User: The target is a BolA family transcriptional regulator from Roseibium hamelinense.

Target sequence: MSVKKTIETKLQEQFAPVHLNVIDESENHRGHGGWREGGETHFRVQIASTAFDGMSRVNRHRAINDVLAQELQDGVHALAIEARSPDEPDTRIR

Starting nanobody: QVQLVESGGGLVQAEGSLRLSCLVSGDDFSKYIKGWYRQAPGKQREFVARILRLGLTLYADSVRGRFTISKDNSKKTLYLQMGSLQPEDTAVYYCRLLGDRTYWGQGTQVTVSS

The two are predicted to dock like this:
Amino acid sequence: MSVKKTIETKLQEQFAPVHLNVIDESENHRGHGGWREGGETHFRVQIASTAFDGMSRVNRHRAINDVLAQELQDGVHALAIEARSPDEPDTRIR
Amino acid sequence: QVQLVESGGGLVQAEGSLRLSCLVSGDDFSKYIKGWYRQAPGKQREFVARILRLGLTLYADSVRGRFTISKDNSKKTLYLQMGSLQPEDTAVYYCRLLGDRTYWGQGTQVTVSS
């Protein structure tokens, strides 16, 4: 199973998000530290879940990093996290 | 129909401990994200602790290190172990299930005297 699919599966199972988008952004980092041929080293996670209701941004990021600790240890160099409660405005709109 | 029954509340002195329980019936306990919230008189209901479907625990900063959320799937019971209690922890505590629908318990009163 790909690292992208593993990330998607783990986030779906833990947070039951109403929206989830996991984007491999590794090409943006070709030739830099942490990059490897074959990609799957840099991901963007866009996630909306009621699991984040009442939580600070720092604690939301901590929760996602905790769920994905193995992937961060094994080969994922960086995560860009966009985590919201479903009742919050989409950050693209401001 | 889904029912949530809290118990374990009461009067306790500052620095004391209590363990709250929430018995869930009427649906598959394991499929929900589960949590505890509290509401002090005149305040909005606030998040206390949450346990995700596969067991990861999350806490409000005000209770981190003092409270522990846990579950027992076989007993369909959610727990909140509360330690180092202070008067500001006084509130009605509610259990909550989050999934396709949200369910709330009736609440249990916790009163911490100085």

All structures and binding effects here are computed predictions, not measurements.

Binder Leu58 (numbered sequentially along the chain) sits in CDR2, against target Met55 and Ala63. Does Leu58Ser help or hurt?

Expert: It is predicted to hurt, so the parent stays. The mutant cannot be placed on the target with confidence. Small, polar serine probably leaves this hydrophobic patch uncovered.

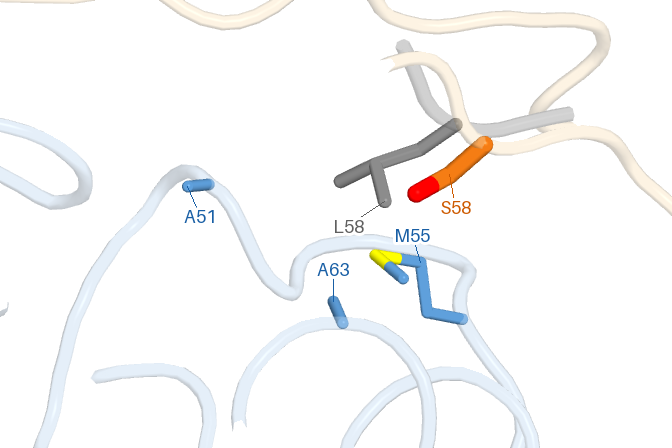
Leu58Ser near target Ala51, Met55 and Ala63, with the old side chain gray, the new one orange and target residues blue. These views use one predicted model apiece and draw its polar contacts as dashes; a bond that most other predictions lack is treated as absent in the text.

User: CDR2's Leu54 rests on target Glu13 and Gln14, with a backbone hydrogen bond to Gln14. CDR3's Leu98 lies against target Thr50. How do Leu54Tyr and Leu98Gly together alter the interaction?

Expert: The predicted interaction is diminished, and both are dropped. No reliable pose emerges, and neither edit can be singled out as the cause.

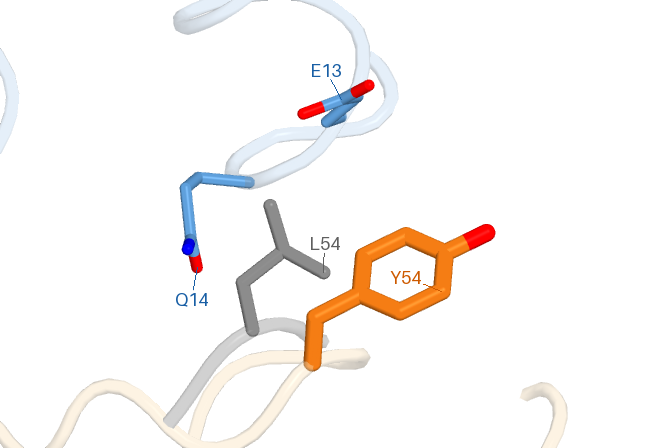
Leu54Tyr beside target Glu13 and Gln14.

User: Arg96 in CDR3 forms a salt bridge with target Asp53. Quick check on Arg96Gln: gain, loss, or wash?

Expert: A predicted gain, making this the new parent. Glutamine has no steady contact with the target, so the contacts don't explain the improvement. The salt bridge appears dispensable.

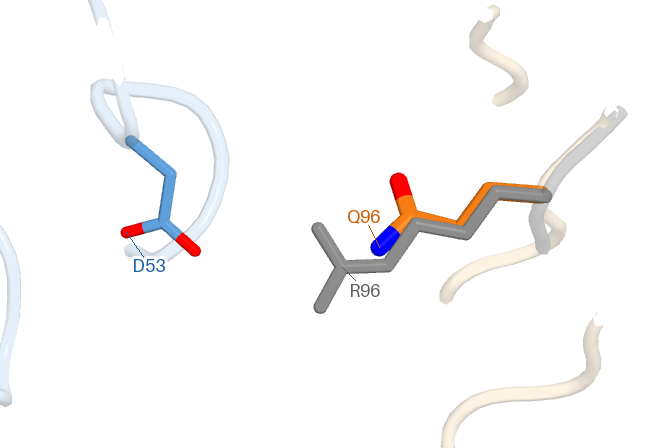
Arg96Gln beside target Asp53.

User: Leu56 in CDR2 leans on target Asp66, in a helix. Tag the Leu56Gln mutant: better, worse, or tie.

Expert: Worse in the prediction, and not kept. Its placement is uncertain. Although its neighbor is charged, leucine may supply a nonpolar surface against the helix that glutamine cannot.

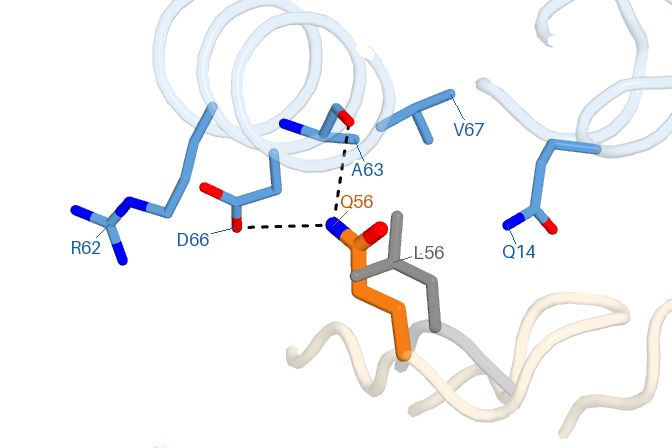
Leu56Gln among target Gln14, Arg62, Ala63, Asp66 and Val67.

User: In CDR2, Arg53 hydrogen-bonds to target Glu13's backbone, while Leu54 holds target Gln14 through packing and a backbone bond. Tell me plainly whether Arg53Glu with Leu54Ile helps or harms.

Expert: It harms predicted binding greatly and is discarded. No convincing pose remains. Glutamate cannot donate arginine's hydrogen bond and may be repelled by target Glu13, though the isoleucine could also contribute.

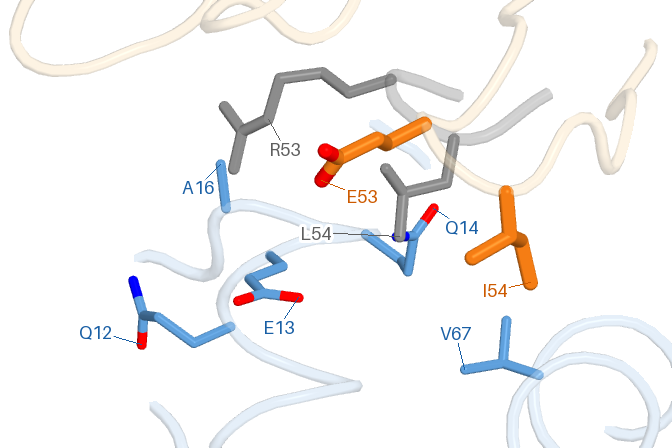
Arg53Glu and Leu54Ile near target Gln12, Glu13, Gln14 and Ala16.

User: In CDR3, Leu98 contacts target Thr50, and Gly99 has no steady partner. Weaker or stronger with Leu98Gly and Gly99Leu?

Expert: Much stronger, as modeled, and this becomes the parent. Gly98 only grazes Thr50, while Leu99's backbone hydrogen-bonds to it. Binder Ile33 gains target Ala51, and binder Arg53 adds packing and a backbone-to-backbone bond with target Gln14. Moving the leucine along may let the whole binder seat better, but the credit belongs to the pair.

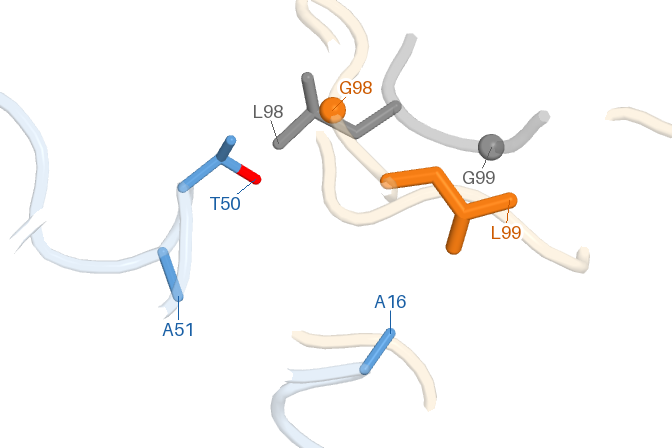
Leu98Gly and Gly99Leu near target Ala16, Thr50 and Ala51.

User: CDR2's Leu52 covers target Gln14 and Phe15, and Leu54 still packs and bonds with Gln14. Do Leu52Ile and Leu54Met help or hurt?

Expert: They hurt badly in the prediction, so neither stays. Ile52 touches the same residues, and Met54 rests on Gln14 but loses the backbone bond. This helical stretch may demand a precise shape, beyond mere hydrophobicity.

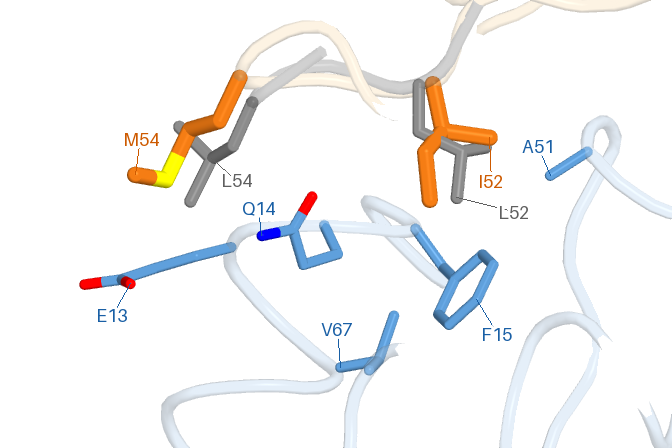
Leu52Ile and Leu54Met near target Glu13, Gln14 and Phe15.

User: Binder Leu52 packs against target Gln14 and Phe15, while Gly98 skims target Thr50. How do Leu52Ser and Gly98Tyr alter the interaction?

Expert: The modeled interaction is sharply diminished, and the parent stands. Without a trustworthy pose, I can only suggest that serine uncovers Phe15, tyrosine crowds the area around Thr50, or both.

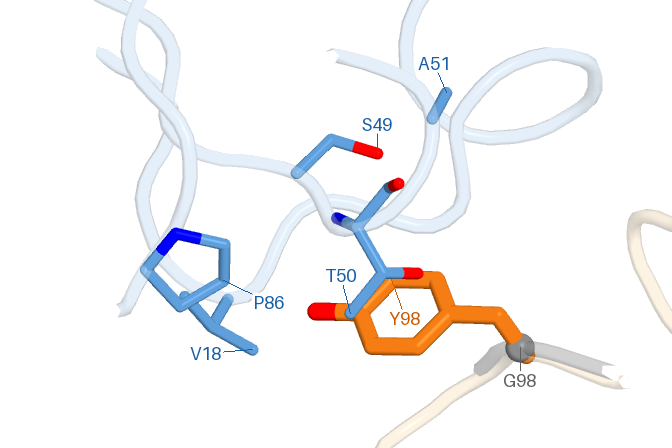
Gly98Tyr, with the mutant overlaid on the parent's pose, near target Ser49, Thr50 and Ala51.

User: Binder Leu54 engages target Gln14, and CDR2's Tyr59 brushes target Asn59. Leu54Ile with Tyr59Leu: gain, loss, or wash?

Expert: A predicted loss, not carried forward. Ile54 keeps its packing and backbone bond and adds target Glu13, while Leu59 lightly touches target Asn59 and Arg62. These contacts offer no clear explanation.

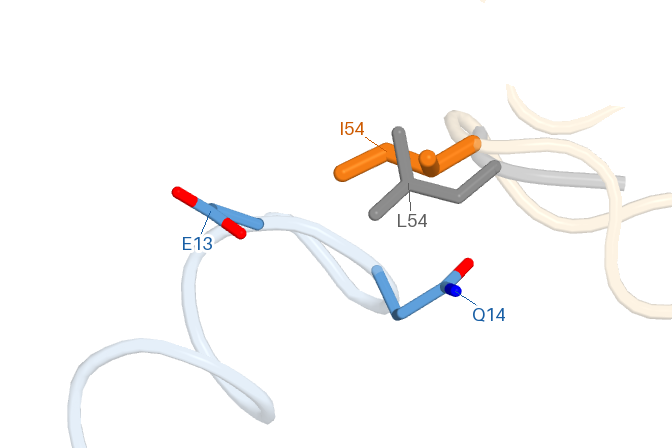
Leu54Ile beside target Glu13 and Gln14.

User: Ile33 in CDR1 sits on target Phe15 and Ala51. Thr102 in CDR3 grazes target Thr50 and Asp53. Tag Ile33Lys with Thr102Val: better, worse, or tie.

Expert: Worse, by prediction, so both are set aside. Lys33 instead packs and hydrogen-bonds with Thr50, and Val102 has no stable contact. Binder Leu52, Leu56 and Arg64 gain some packing, but binder Arg53 loses its hold on target Glu13 and Gln14. A charge at this nonpolar spot may shift the binder, though the edits aren't separated.

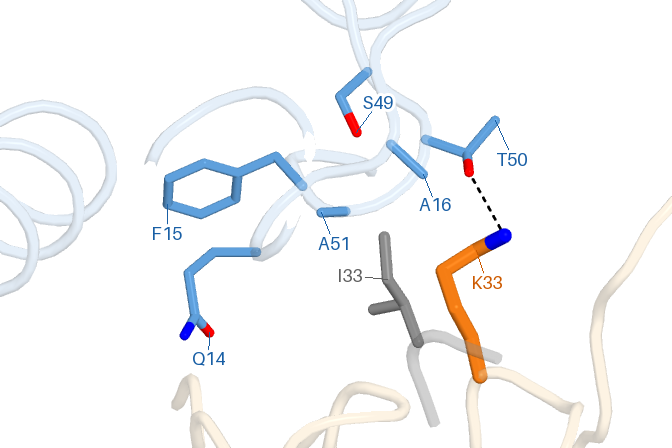
Ile33Lys near target Phe15, Thr50 and Ala51.

User: Binder Gly98 barely reaches target Thr50, to which Leu99's backbone is bonded. Plainly, does Gly98Glu with Leu99Gly help or harm?

Expert: It is expected to harm, and the parent remains. Neither new residue holds the target. Binder Ile33 loses target Phe15 and Ala51, and framework Tyr37 loses its bond to target Asp53's backbone. Binder Leu56 and Tyr59 gain contacts, apparently too little to offset a loosened CDR3.

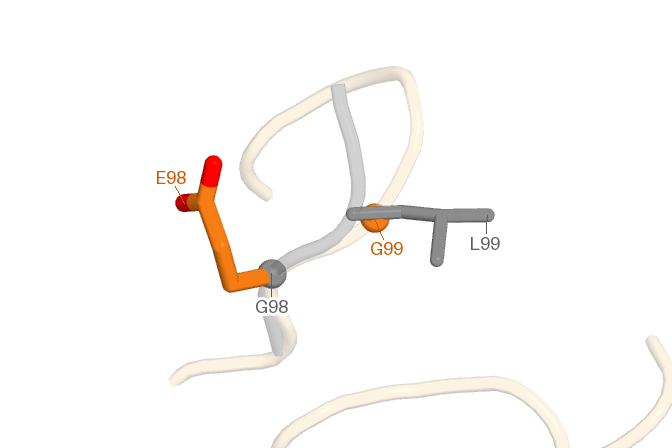
Gly98Glu and Leu99Gly, with the parent overlaid on the mutant's pose and no target residue near enough to draw.

User: Binder Leu54 lies on target Gln14 and bonds to it through the backbone. Weaker or stronger with Leu54Gln alone?

Expert: Neither: predicted binding is about the same, and the parent is unchanged. Gln54 retains both contacts and also rests on target Glu13. With such polar neighbors, this position apparently need not be hydrophobic.

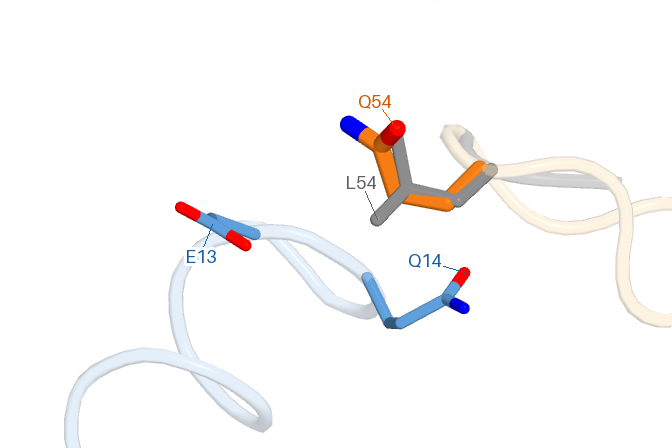
Leu54Gln beside target Glu13 and Gln14.

User: Binder Leu99 has its backbone bond to target Thr50, and Thr102 lightly touches target Thr50 and Asp53. Do Leu99Gly and Thr102Pro help or hurt?

Expert: They hurt considerably in the model and are rejected. Gly99 merely brushes Thr50, Pro102 makes no lasting contact, and binder Arg53 loses its backbone bond with target Gln14. Flexible glycine and rigid proline could each disturb CDR3's shape.

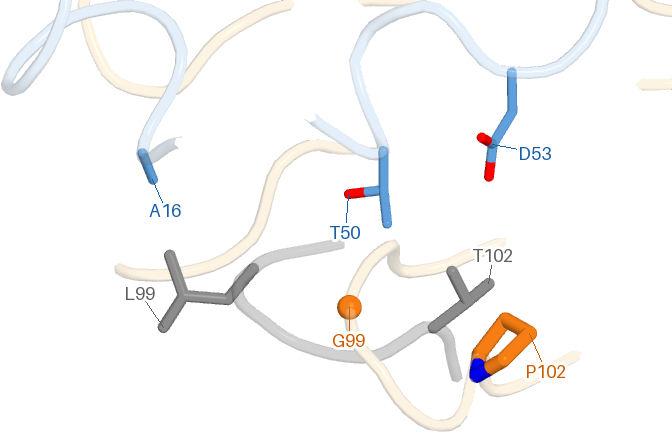
Leu99Gly and Thr102Pro near target Ala16, Thr50 and Asp53.

User: CDR2's Arg50 packs against target Ala51 and hydrogen-bonds to its backbone. Gly98 just reaches target Thr50. How do Arg50Leu and Gly98Lys alter the interaction?

Expert: They leave the predicted interaction roughly unaltered and aren't adopted. Leu50 keeps the packing without the bond. Lys98 bonds to Thr50's backbone and lies against Thr50 and Ala51, so one new bond may compensate for the one lost.

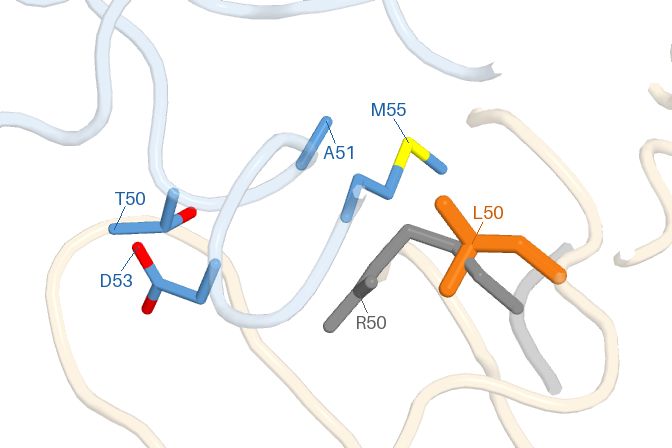
Arg50Leu near target Thr50, Ala51, Asp53 and Met55.

User: Binder Arg53 bonds to the backbones of target Glu13 and Gln14, and packs against Gln14 and Ala16. Arg53Tyr: gain, loss, or wash?

Expert: A large predicted loss, so arginine stays. Tyrosine lies across target Gln14, Phe15 and Ala16 but makes neither hydrogen bond. Arginine probably suits the backbone carbonyls exposed at the end of this helix, and aromatic packing is a poor substitute.

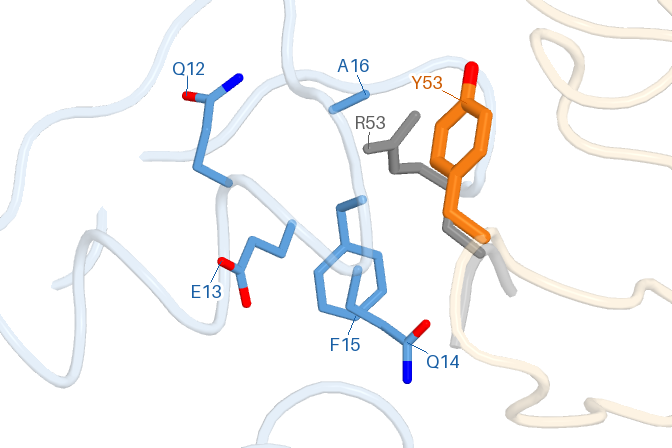
Arg53Tyr beside target Gln12 through Ala16.

User: Binder Arg50 packs and bonds with target Ala51, Leu54 does so with target Gln14, and Thr102 skims target Thr50 and Asp53. Tag Arg50Asn, Leu54Gln and Thr102Ile together: better, worse, or tie.

Expert: Better, as computed, and all three enter the parent. Asn50 preserves the bond to Ala51's backbone, Gln54 keeps Gln14 and adds target Glu13, and Ile102 packs against Thr50 and Asp53. New hydrogen bonds join binder Arg53 to target Gln12's backbone, binder Tyr59's backbone to target Asn59, and binder Gln96 to target Asp53. Leu54Gln alone was neutral, so the gain likely involves one or both of the other edits, perhaps through a closer fit.

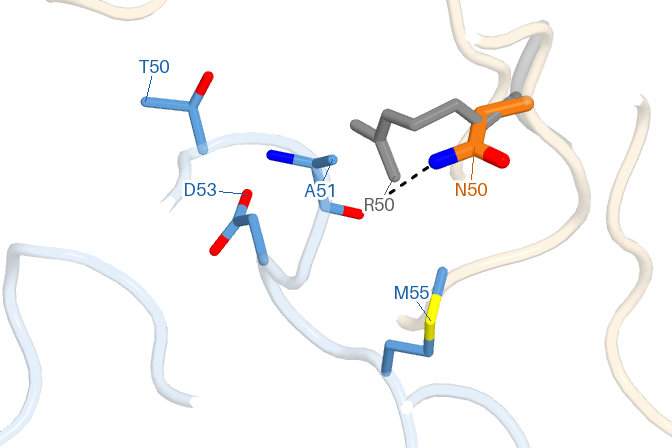
Arg50Asn near target Thr50, Ala51, Asp53 and Met55.

User: Binder Leu99 still bonds to target Thr50 through its backbone. Plainly, does Leu99Tyr help or harm?

Expert: Neither, really, in the prediction, so leucine is retained. Tyrosine gives up that bond and rests on target Ala16. Since both mutants that put glycine back here fared worse, a sizable side chain may matter more than the bond, although each had another edit.

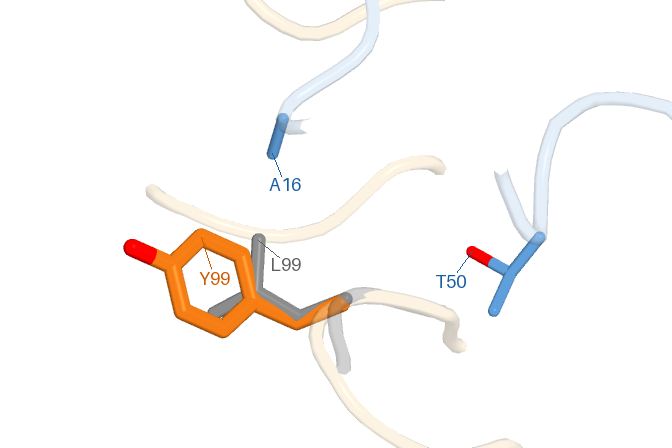
Leu99Tyr near target Ala16 and Thr50.

User: Asp100 in CDR3 has only glancing contact with target Val18 and Thr50. Weaker or stronger with Asp100Ser?

Expert: Neither, as modeled, and the parent stays. Serine brushes the same residues, suggesting that the negative charge contributes little at this edge.

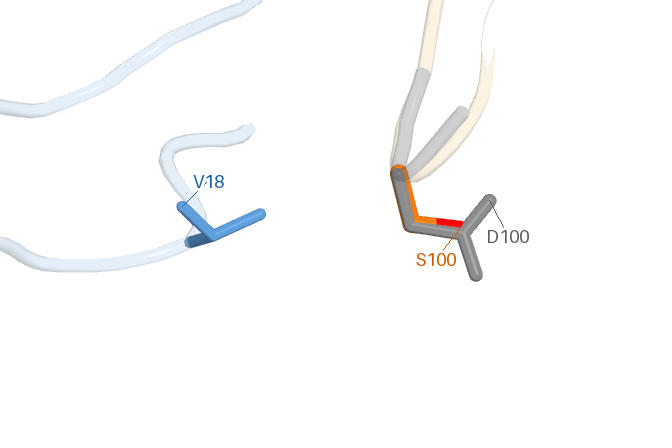
Asp100Ser beside target Val18.

User: Arg101 in CDR3 hardly touches target Thr50. Does Arg101Gly help or hurt?

Expert: It is predicted to hurt and isn't kept. Glycine has the same faint contact, so the interface doesn't account for the drop. The loop may simply become too flexible.

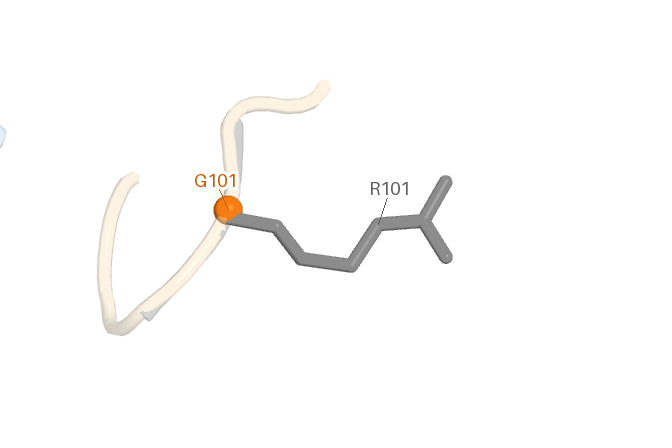
Arg101Gly, with no target residue near enough to draw.

User: Which design comes out best, and what does this target want?

Expert: The best carries Arg50Asn, Leu54Gln, Arg96Gln, Leu98Gly, Gly99Leu and Thr102Ile. It is predicted to bind far better than the start, with a confidently modeled interface.

Its sequence: QVQLVESGGGLVQAEGSLRLSCLVSGDDFSKYIKGWYRQAPGKQREFVANILRQGLTLYADSVRGRFTISKDNSKKTLYLQMGSLQPEDTAVYYCQLGLDRIYWGQGTQVTVSS

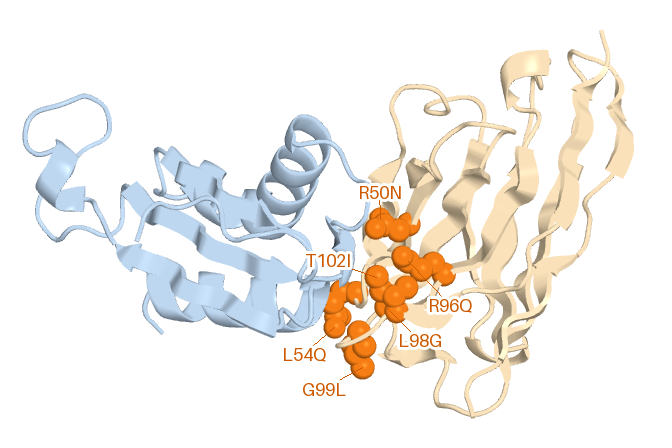
The whole complex, with the target pale blue, the binder pale orange and side chains changed from the start as orange spheres.

The predictions favor nonpolar binder side chains over two target patches: Ile33 and Leu52 on Phe15, and Phe47 and Leu58 on Met55, with Leu56 nearby against Asp66. They also favor hydrogen bonds to the target's backbone, from binder Arg53 to Gln12 through Gln14, from Asn50 to Ala51, and from Tyr37 to Asp53. Binder position 54 accepts leucine or glutamine, both of which keep the backbone bond to target Gln14.

Around target Thr50 and Asp53, the favored CDR3 combines neutral Gln96, Gly98, a large residue at 99 and Ile102, while position 100 tolerates serine.

The predictions disfavor replacing binder Arg53, making Leu56 or Leu58 polar, and putting glycine at 101. Changes to Ile33 or Leu52 and a return to glycine at 99 also look risky, though that evidence comes only from paired edits.